The target was the Veg protein of Streptococcus, or possibly one domain of it, and the binder was an antibody Fv. All structures and binding effects described here were computed, not measured.

Target sequence: MSDAFSDVAKMKEIKEGIRTHEGHIVELTLENGRKREKNKQGRIIEVYQSLFIVEFEDPNNTYVESYTYSDILTEKILIHYLD

Starting Fv: VH: QVQLQQPGAELVKPGASVRLSCKASGYTFTSYYMYWVRQRPGQGLQSIGGIKPETGKTNFNERFKTKATLTVDKSSSIAYLQLNSLTSEDSAVYYCTRGDKEVSRLSFHYWGQGTLVTVSA VL: DIQMTQTTSSLSASLGDRVTISCRASQDISHILNWYQQKPDGTVKLLIYYIDNLTSGVSSRFSGSGSGTDYSLTIKNLEQEDIATYFCQQMVRLPGTFGGGTKLEIK

Modelled complex:
Amino acid sequence: MSDAFSDVAKMKEIKEGIRTHEGHIVELTLENGRKREKNKQGRIIEVYQSLFIVEFEDPNNTYVESYTYSDILTEKILIHYLD
Amino acid sequence: QVQLQQPGAELVKPGASVRLSCKASGYTFTSYYMYWVRQRPGQGLQSIGGIKPETGKTNFNERFKTKATLTVDKSSSIAYLQLNSLTSEDSAVYYCTRGDKEVSRLSFHYWGQGTLVTVSA
Amino acid sequence: DIQMTQTTSSLSASLGDRVTISCRASQDISHILNWYQQKPDGTVKLLIYYIDNLTSGVSSRFSGSGSGTDYSLTIKNLEQEDIATYFCQQMVRLPGTFGGGTKLEIK
């Protein structure tokens, strides 16, 4: 599907998309081999060179998760910017 | 320049309640969670809970869920920890603490000096 | 709540030594693991955030490592000022949880 040059360009685009949406609400779909993972919404709260952090809330807890840009590139997670 | 100011001590009777204050200055109060930590004599640090000042939403560790109440006064930039039904096991130093935008919001970077609560039998 | 375990409650070492303090989480904490130093006077300082990032002004003698559930703080070339209690902390689930602490004494 991809070659090395296409992956480099796509990775740059992914990193820029995350950087420009710090503080914004996103929807994440997790592809962990089951393919039926439920969507969840959270806010990008911190962005780093190799990873970013999303804050999620449920009725009883606030929790965070970290993701790598490779997770997006390899479609381990699917991201949709909501605002 | 960020400062979290706490009173030095509180003496209270068993069964009573106490409300501890943390006066914040040097930053935009509503932009950061405020967290509370206790340390009993000779013991480790225990995270109590946190509050998002903008909304008043709180999180607690389970053991403090009924012991503690967190509130804020946004206009005066004061966070409050109320402790209920005090026993001698609640005698401890209570800190307020906050993360840092440049380091990590998910760390306790700035600390108050702590309030020593003594529950006198 | 996520449990954080520091099985070594106290540790004694000599000046110039290298020590490693361990911390284990009851579940994966997604890299959100911090280390704190509490001096004997009670002052608490953030040393390392998110596994291995040194807080500004912290000596490069300190380093962090780990993944999943197992984490370590390493202190090289121990100095007298390193006498303190060291705590790990997870912040994946707010408001976080501390380990029980490891008290470091220097002979």

The site lay mostly on β-strands, where the target's hydrophobic Ile45, Ile53 and Val64 sat among acidic Glu46, Glu55 and Glu57. The strand from Asn61 to Ser66 offered backbone hydrogen bonds, and Tyr48 and Leu51 lay in a loop. Numbering is sequential along each chain, not by an antibody scheme. Each variant was made from the parent, the best design up to that point.

## Variant 1: light 94

Against the starting design, light Leu94Tyr was predicted to make a far better binder. In CDR-L3, leucine had packed against the target's Thr62 and paired with its backbone. Tyrosine kept both contacts, added packing on Glu55 and Val64, and hydrogen-bonded to Glu55. A broad ring tipped with a hydroxyl probably suited this partly hydrophobic, partly acidic patch. This variant became the parent.

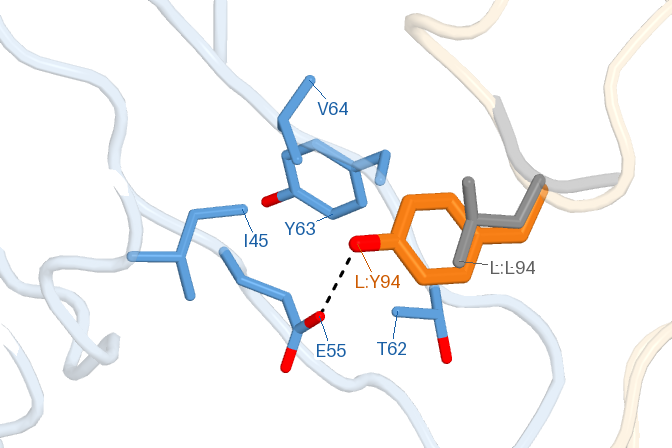
Light Leu94Tyr, old side chain in gray and new in orange, with target Ile45, Glu55, Thr62, Tyr63 and Val64 in blue. Each close-up shows one of several predicted models, with close polar atoms joined by dashes; the description keeps to bonds found in a majority of the models.

## Variant 2: heavy 59

From what the model said, heavy Asn59Lys likely diminished binding greatly. The CDR-H2 asparagine had hydrogen-bonded to both the side chain and backbone of target Thr62. With lysine, no reliable pose emerged. A long, flexible cation was probably a poor substitute for a compact amide.

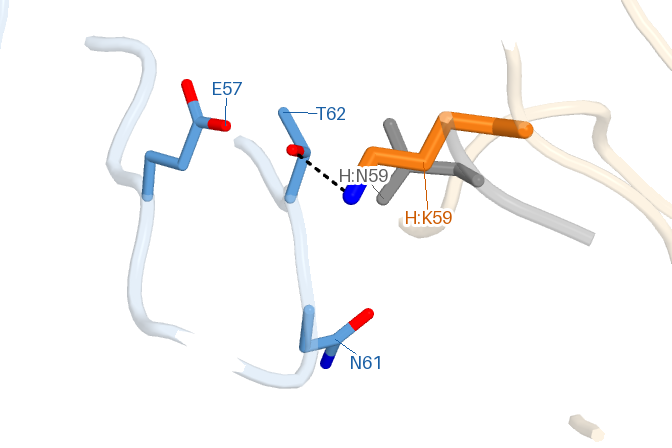
Heavy Asn59Lys with target Glu57, Asn61 and Thr62.

## Variant 3: heavy 104

Due to heavy Ser104Ala, the predicted interaction was undermined. In CDR-H3, serine had only grazed target Glu46, and alanine grazed Glu46 and Tyr48. Heavy Arg105 gained packing on Glu46, while heavy Tyr33 lost its hydrogen bond to Glu57. The faint local contacts did not explain the decline.

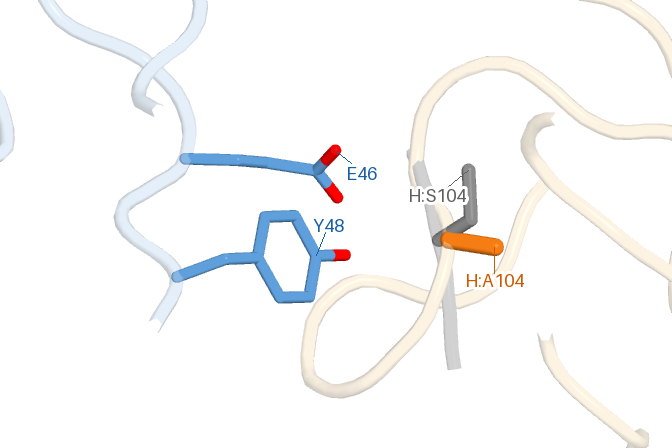
Heavy Ser104Ala with target Glu46 and Tyr48.

## Variant 4: heavy 105 and 106

Heavy Arg105Trp + Leu106Ile was predicted to leave a far poorer binder than the parent. In CDR-H3, the Arg105 backbone had hydrogen-bonded to target Glu46, and Leu106 had rested on Ile45, Ile53 and Val64. The variant could not be placed with confidence. Either the bulky indole or the β-branched isoleucine might have spoiled the fit.

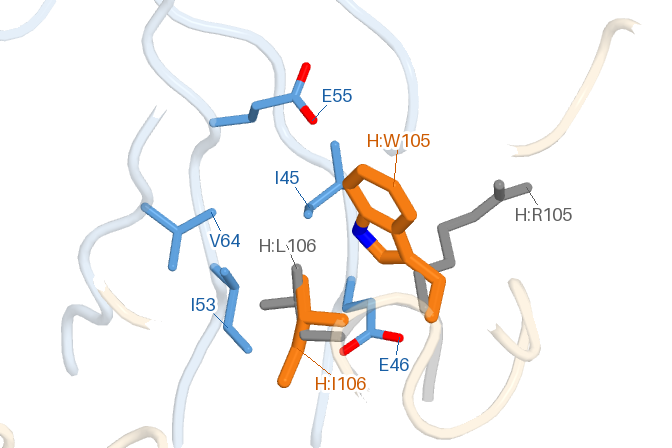
Heavy Arg105Trp + Leu106Ile laid onto the parent's pose, with target Ile45, Glu46, Ile53, Glu55 and Val64.

## Variant 5: heavy 105

By the model's account, heavy Arg105Tyr likely weakened binding. Tyrosine packed on target Ile53, but the backbone hydrogen bond to Glu46 disappeared and the pose shifted. Heavy Tyr33 and Lys52 traded Glu57 for Glu55, and heavy Asn59 lost a hydrogen bond to Thr62. The new packing apparently did not repay this rearrangement.

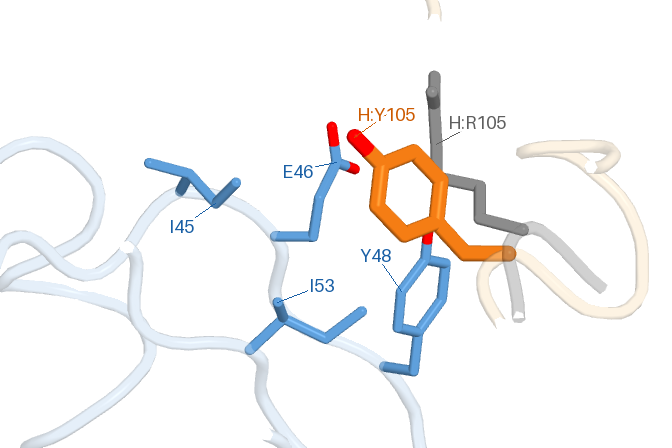
Heavy Arg105Tyr, the parent laid onto the new pose, with target Ile45, Glu46, Tyr48 and Ile53.

## Variant 6: heavy 104

With heavy Ser104Thr, the modelled interaction was weakened. Where serine had brushed target Glu46, threonine packed on Tyr48, and the pose moved. Heavy Tyr33 left Glu57 for Glu55 and Thr62, while hydrogen bonds from heavy Asn59 to Thr62 and heavy Arg105 to Glu46 were lost. Together with alanine, this suggested that the position preferred a side chain both polar and unbranched.

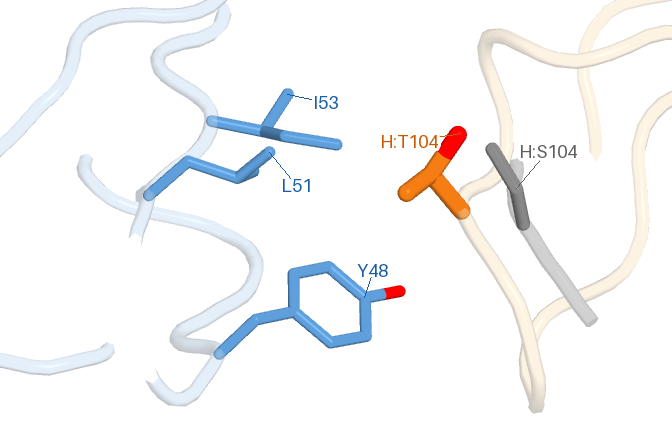
Heavy Ser104Thr, the parent laid onto the new pose, with target Tyr48, Leu51 and Ile53.

## Variant 7: light 94

Against the parent, light Tyr94Arg was predicted to give a much poorer binder. Tyrosine had covered target Glu55, Thr62 and Val64, whereas arginine yielded no dependable pose. A charge complementary to Glu55 apparently could not replace the ring's packing.

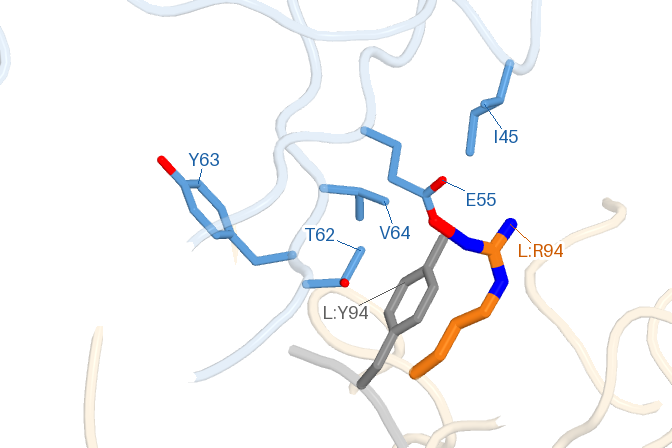
Light Tyr94Arg with target Ile45, Glu55, Thr62, Tyr63 and Val64.

## Variant 8: heavy 59

The model indicated that heavy Asn59Trp likely diminished binding. Tryptophan packed on target Thr62 and hydrogen-bonded to it, but lacked asparagine's bond to the backbone. Heavy Lys57 replaced heavy Lys52 in a salt bridge with Glu57, heavy Tyr33 switched to Glu55, and light Ser30 bonded to the Ser66 backbone. As with lysine, a larger residue seemed to serve less well than the small amide.

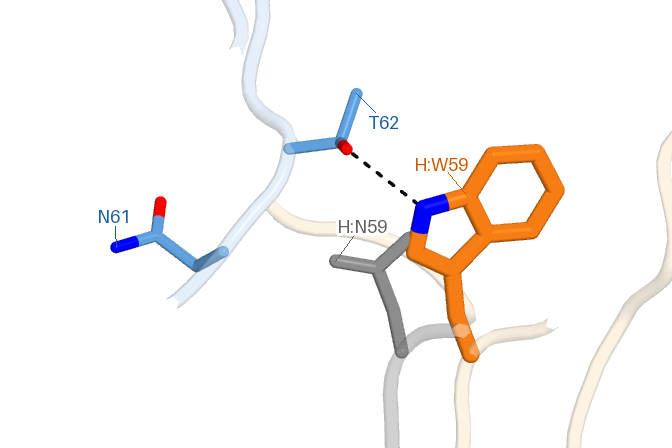
Heavy Asn59Trp with target Asn61 and Thr62.

## Variant 9: heavy 105 and light 94

Due to heavy Arg105Asn + light Tyr94Gly, the predicted interaction was severely undermined. Asparagine still hydrogen-bonded to target Glu46 and also packed against it. Glycine gave up all of tyrosine's side-chain contacts and paired with the backbone of Val64 instead of Thr62. The pose shifted, and heavy Leu106 came off Ile45. Losing the ring was a plausible cause, though neither substitution was tested alone.

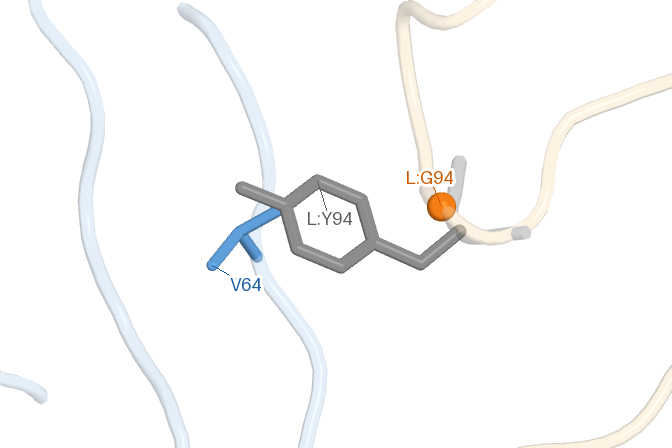
Light Tyr94Gly, the parent laid onto the new pose, with target Val64.

## Variant 10: light 92

Light Val92Phe was predicted to leave a far poorer binder than the parent. The CDR-L3 valine had paired backbone to backbone with target Val64. Phenylalanine packed on Val64 and Glu65 instead, and light Arg93 took up a bond to the Val64 backbone. Despite new heavy-chain contacts with Glu55, hydrogen bonds to Glu46, Glu57 and Thr62 were lost. The bulky ring probably disturbed the alignment of loop and strand.

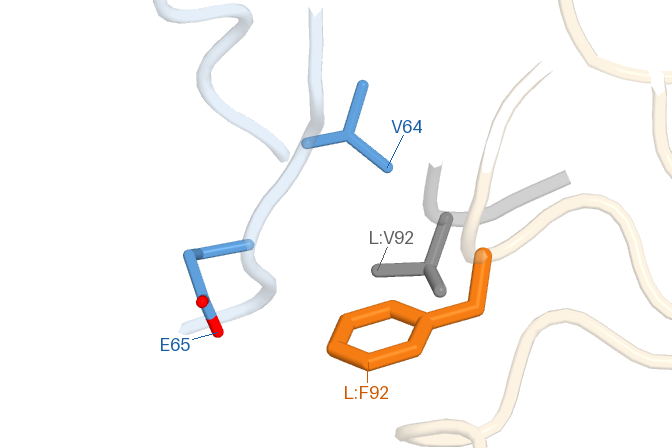
Light Val92Phe with target Val64 and Glu65.

## Variant 11: light 32 and 93

From what the model said, light Ile32Val + Arg93Tyr likely enhanced binding. In CDR-L1, valine grazed target Ile53 and Val64 much as isoleucine had. In CDR-L3, arginine's hydrogen bond to Asn61 gave way to tyrosine packing on Asn61 and Tyr63. Ring packing along the strand was an attractive explanation, but the pair shared the credit. Both were carried into the new parent.

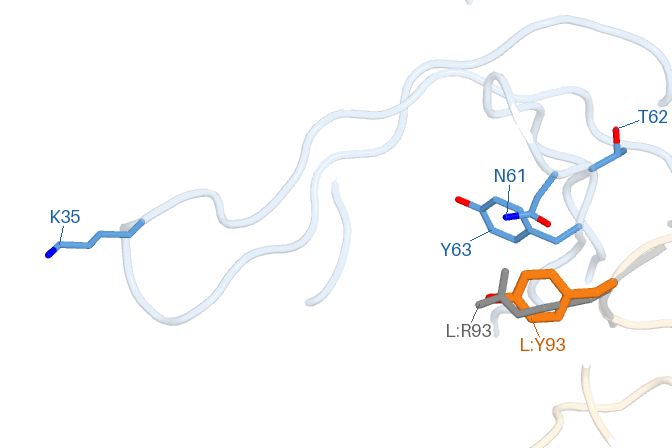
Light Arg93Tyr with target Lys35, Asn61, Thr62 and Tyr63.

## Variant 12: heavy 106 and light 94

With heavy Leu106Ile + light Tyr94Arg, the computed interaction was badly undermined. Leucine had packed on target Ile45 and Val64, and tyrosine on Glu55, Thr62 and Val64, but the variant had no trustworthy pose. Arginine alone had already done this in an earlier parent, so isoleucine's effect remained unknown.

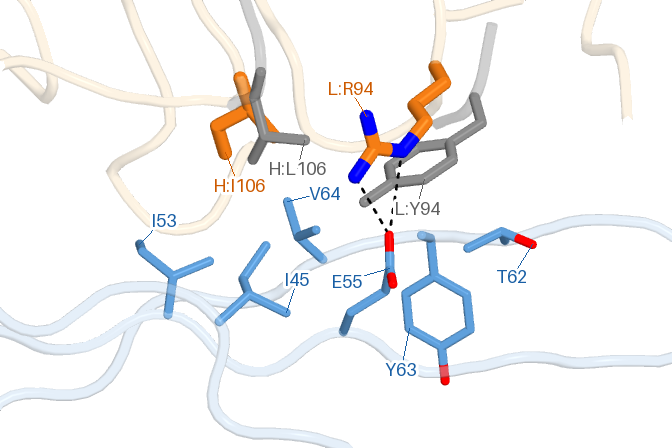
Heavy Leu106Ile + light Tyr94Arg with target Ile45, Ile53, Glu55, Thr62, Tyr63 and Val64.

## Variant 13: heavy 101

Against the parent, heavy Lys101Arg was predicted to leave the binder essentially unchanged. Neither side chain at this CDR-H3 position made lasting contact with the target, and the charge was conserved. The parent kept its lysine.

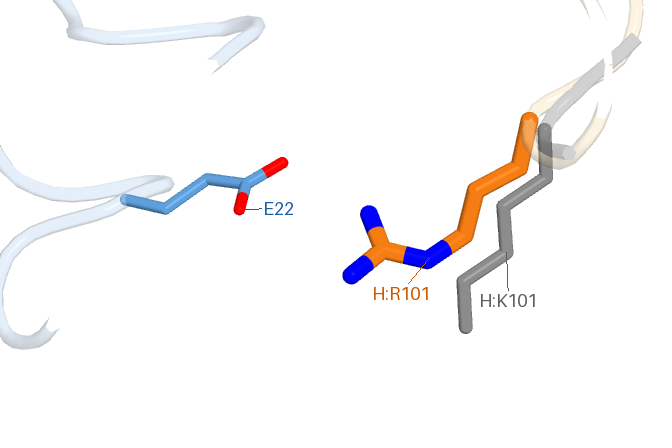
Heavy Lys101Arg with target Glu22.

## Variant 14: heavy 59 and light 93

According to the model, heavy Asn59Ser + light Tyr93Asn likely reduced binding sharply. Serine only skimmed target Thr62, to which heavy Asn59 had hydrogen-bonded. The new light-chain asparagine merely brushed Asn61, Thr62 and Tyr63, where tyrosine had packed on Asn61 and Tyr63. Both replacements seemed too short, though their costs could not be separated.

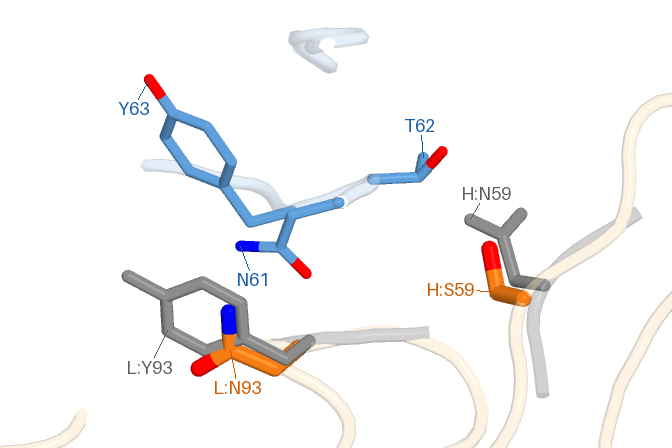
Heavy Asn59Ser + light Tyr93Asn with target Asn61, Thr62 and Tyr63.

## Variant 15: light 94

Due to light Tyr94Gln, the predicted interaction was greatly weakened, and no convincing pose was found. Glutamine could in principle have donated a hydrogen bond to target Glu55, but offered little hydrophobic surface for Thr62 and Val64. That fitted the result with arginine, and the fact that even leucine had supported a pose.

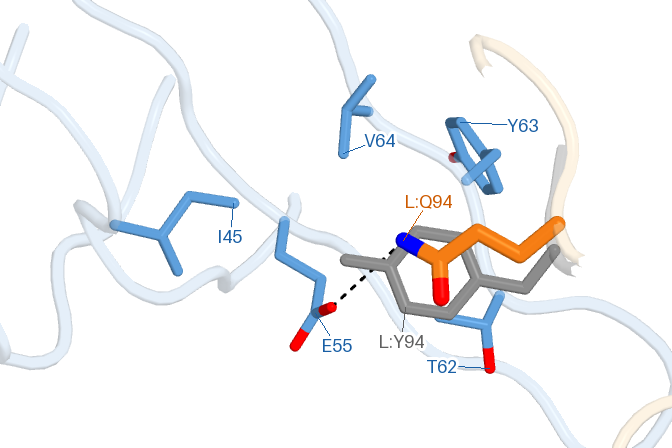
Light Tyr94Gln with target Ile45, Glu55, Thr62, Tyr63 and Val64.

## Variant 16: heavy 57 and light 30

Heavy Lys57Tyr + light Ser30Arg was predicted to make a much poorer binder than the parent. In CDR-H2, tyrosine kept lysine's packing on target Glu57 and added hydrogen bonds to Thr62 and the Asp58 backbone. In CDR-L1, serine had grazed Val64 and Ser66, while arginine found no stable partner. These contacts did not account for so large a drop.

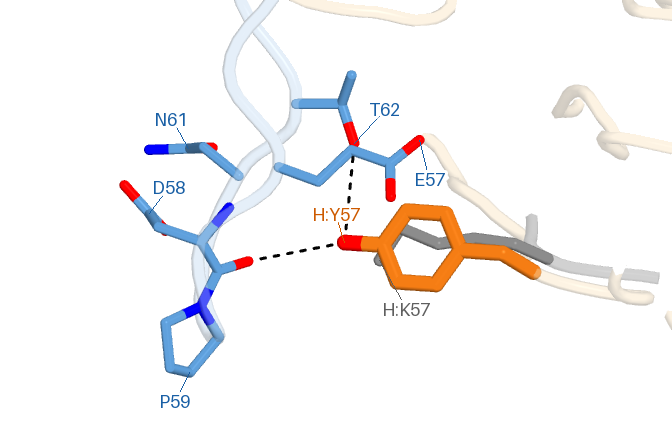
Heavy Lys57Tyr with target Glu57, Asp58, Pro59, Asn61 and Thr62.

## Variant 17: light 50

From what the model said, light Tyr50Phe likely improved binding. The CDR-L2 tyrosine had hydrogen-bonded to target Glu46 and packed on Glu46, Tyr48 and Ile53. Phenylalanine kept the packing on Tyr48 and Ile53, and heavy Ser104 took over the hydrogen bond to Glu46. The ring thus appeared to be what mattered, provided the carboxylate had another partner. This variant became the parent.

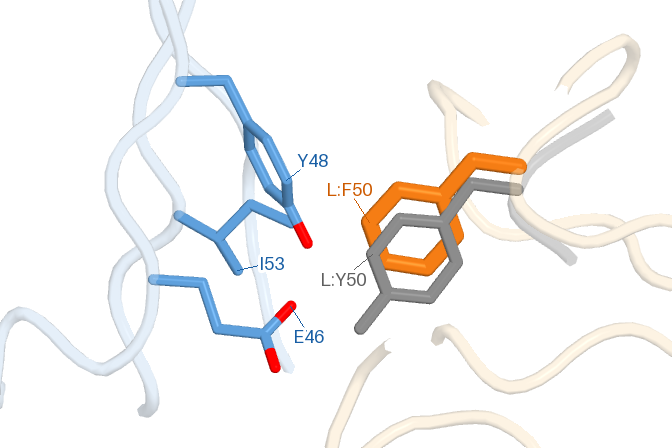
Light Tyr50Phe with target Glu46, Tyr48 and Ile53.

## Variant 18: heavy 57 and light 94

With heavy Lys57Leu + light Tyr94His, the modelled interaction was strongly undermined. Leucine packed on target Glu57 as lysine had, but without the complementary charge. Histidine retained the Glu55 hydrogen bond and the Thr62 contacts, yet no longer packed on Glu55 or Val64, although heavy Tyr33 gained packing on Glu55. The lost charge, the smaller ring or both might have been responsible.

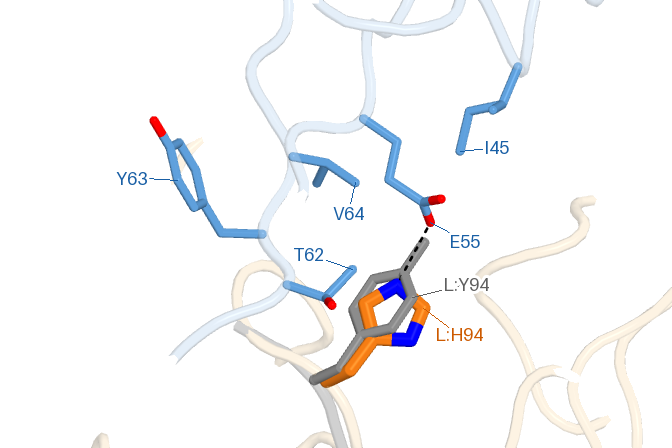
Light Tyr94His with target Ile45, Glu55, Thr62, Tyr63 and Val64.

## The final design

Variant 17 was the best overall, carrying light Ile32Val + Tyr50Phe + Arg93Tyr + Leu94Tyr and an unchanged heavy chain. It was predicted to bind far better than the starting design, through a confidently modelled interface.

Final Fv: VH: QVQLQQPGAELVKPGASVRLSCKASGYTFTSYYMYWVRQRPGQGLQSIGGIKPETGKTNFNERFKTKATLTVDKSSSIAYLQLNSLTSEDSAVYYCTRGDKEVSRLSFHYWGQGTLVTVSA VL: DIQMTQTTSSLSASLGDRVTISCRASQDISHVLNWYQQKPDGTVKLLIYFIDNLTSGVSSRFSGSGSGTDYSLTIKNLEQEDIATYFCQQMVYYPGTFGGGTKLEIK

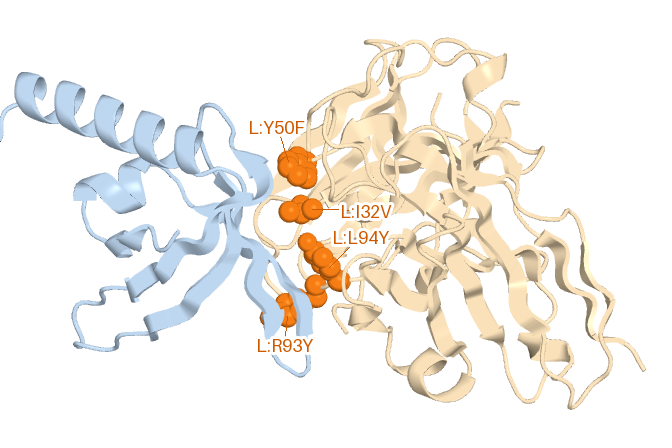
The final complex, target in pale blue and binder in pale orange, with side chains that differ from the start as orange spheres.

## What the target wanted

The predictions favored a CDR-L3 paired with the target's strand, light 92 with the backbone of Val64 and light 94 with that of Thr62. They preferred valine to a bulky ring at light 92, and tyrosine at light 94, where it combined packing with a hydrogen bond to Glu55. Tyrosine at light 93 covered Asn61 and Tyr63, although its benefit was seen only alongside light Val32.

Hydrophobic side chains covered the rest of the nonpolar surface, with light Phe50 on Tyr48 and Ile53, and heavy Leu106 on Ile45, Ile53 and Val64. Small polar residues were favored for hydrogen bonding: heavy Asn59 at Thr62, and heavy Ser104 at Glu46, beside the backbone bond from heavy Arg105. Heavy Lys57 stayed against Glu57, though it was never changed alone.

The predictions argued against flexible polar residues at light 94, large residues at heavy 59, aromatics at heavy 105, and alanine or threonine at heavy 104. New packing generally did not pay when it came with a shifted pose or the loss of backbone hydrogen bonds.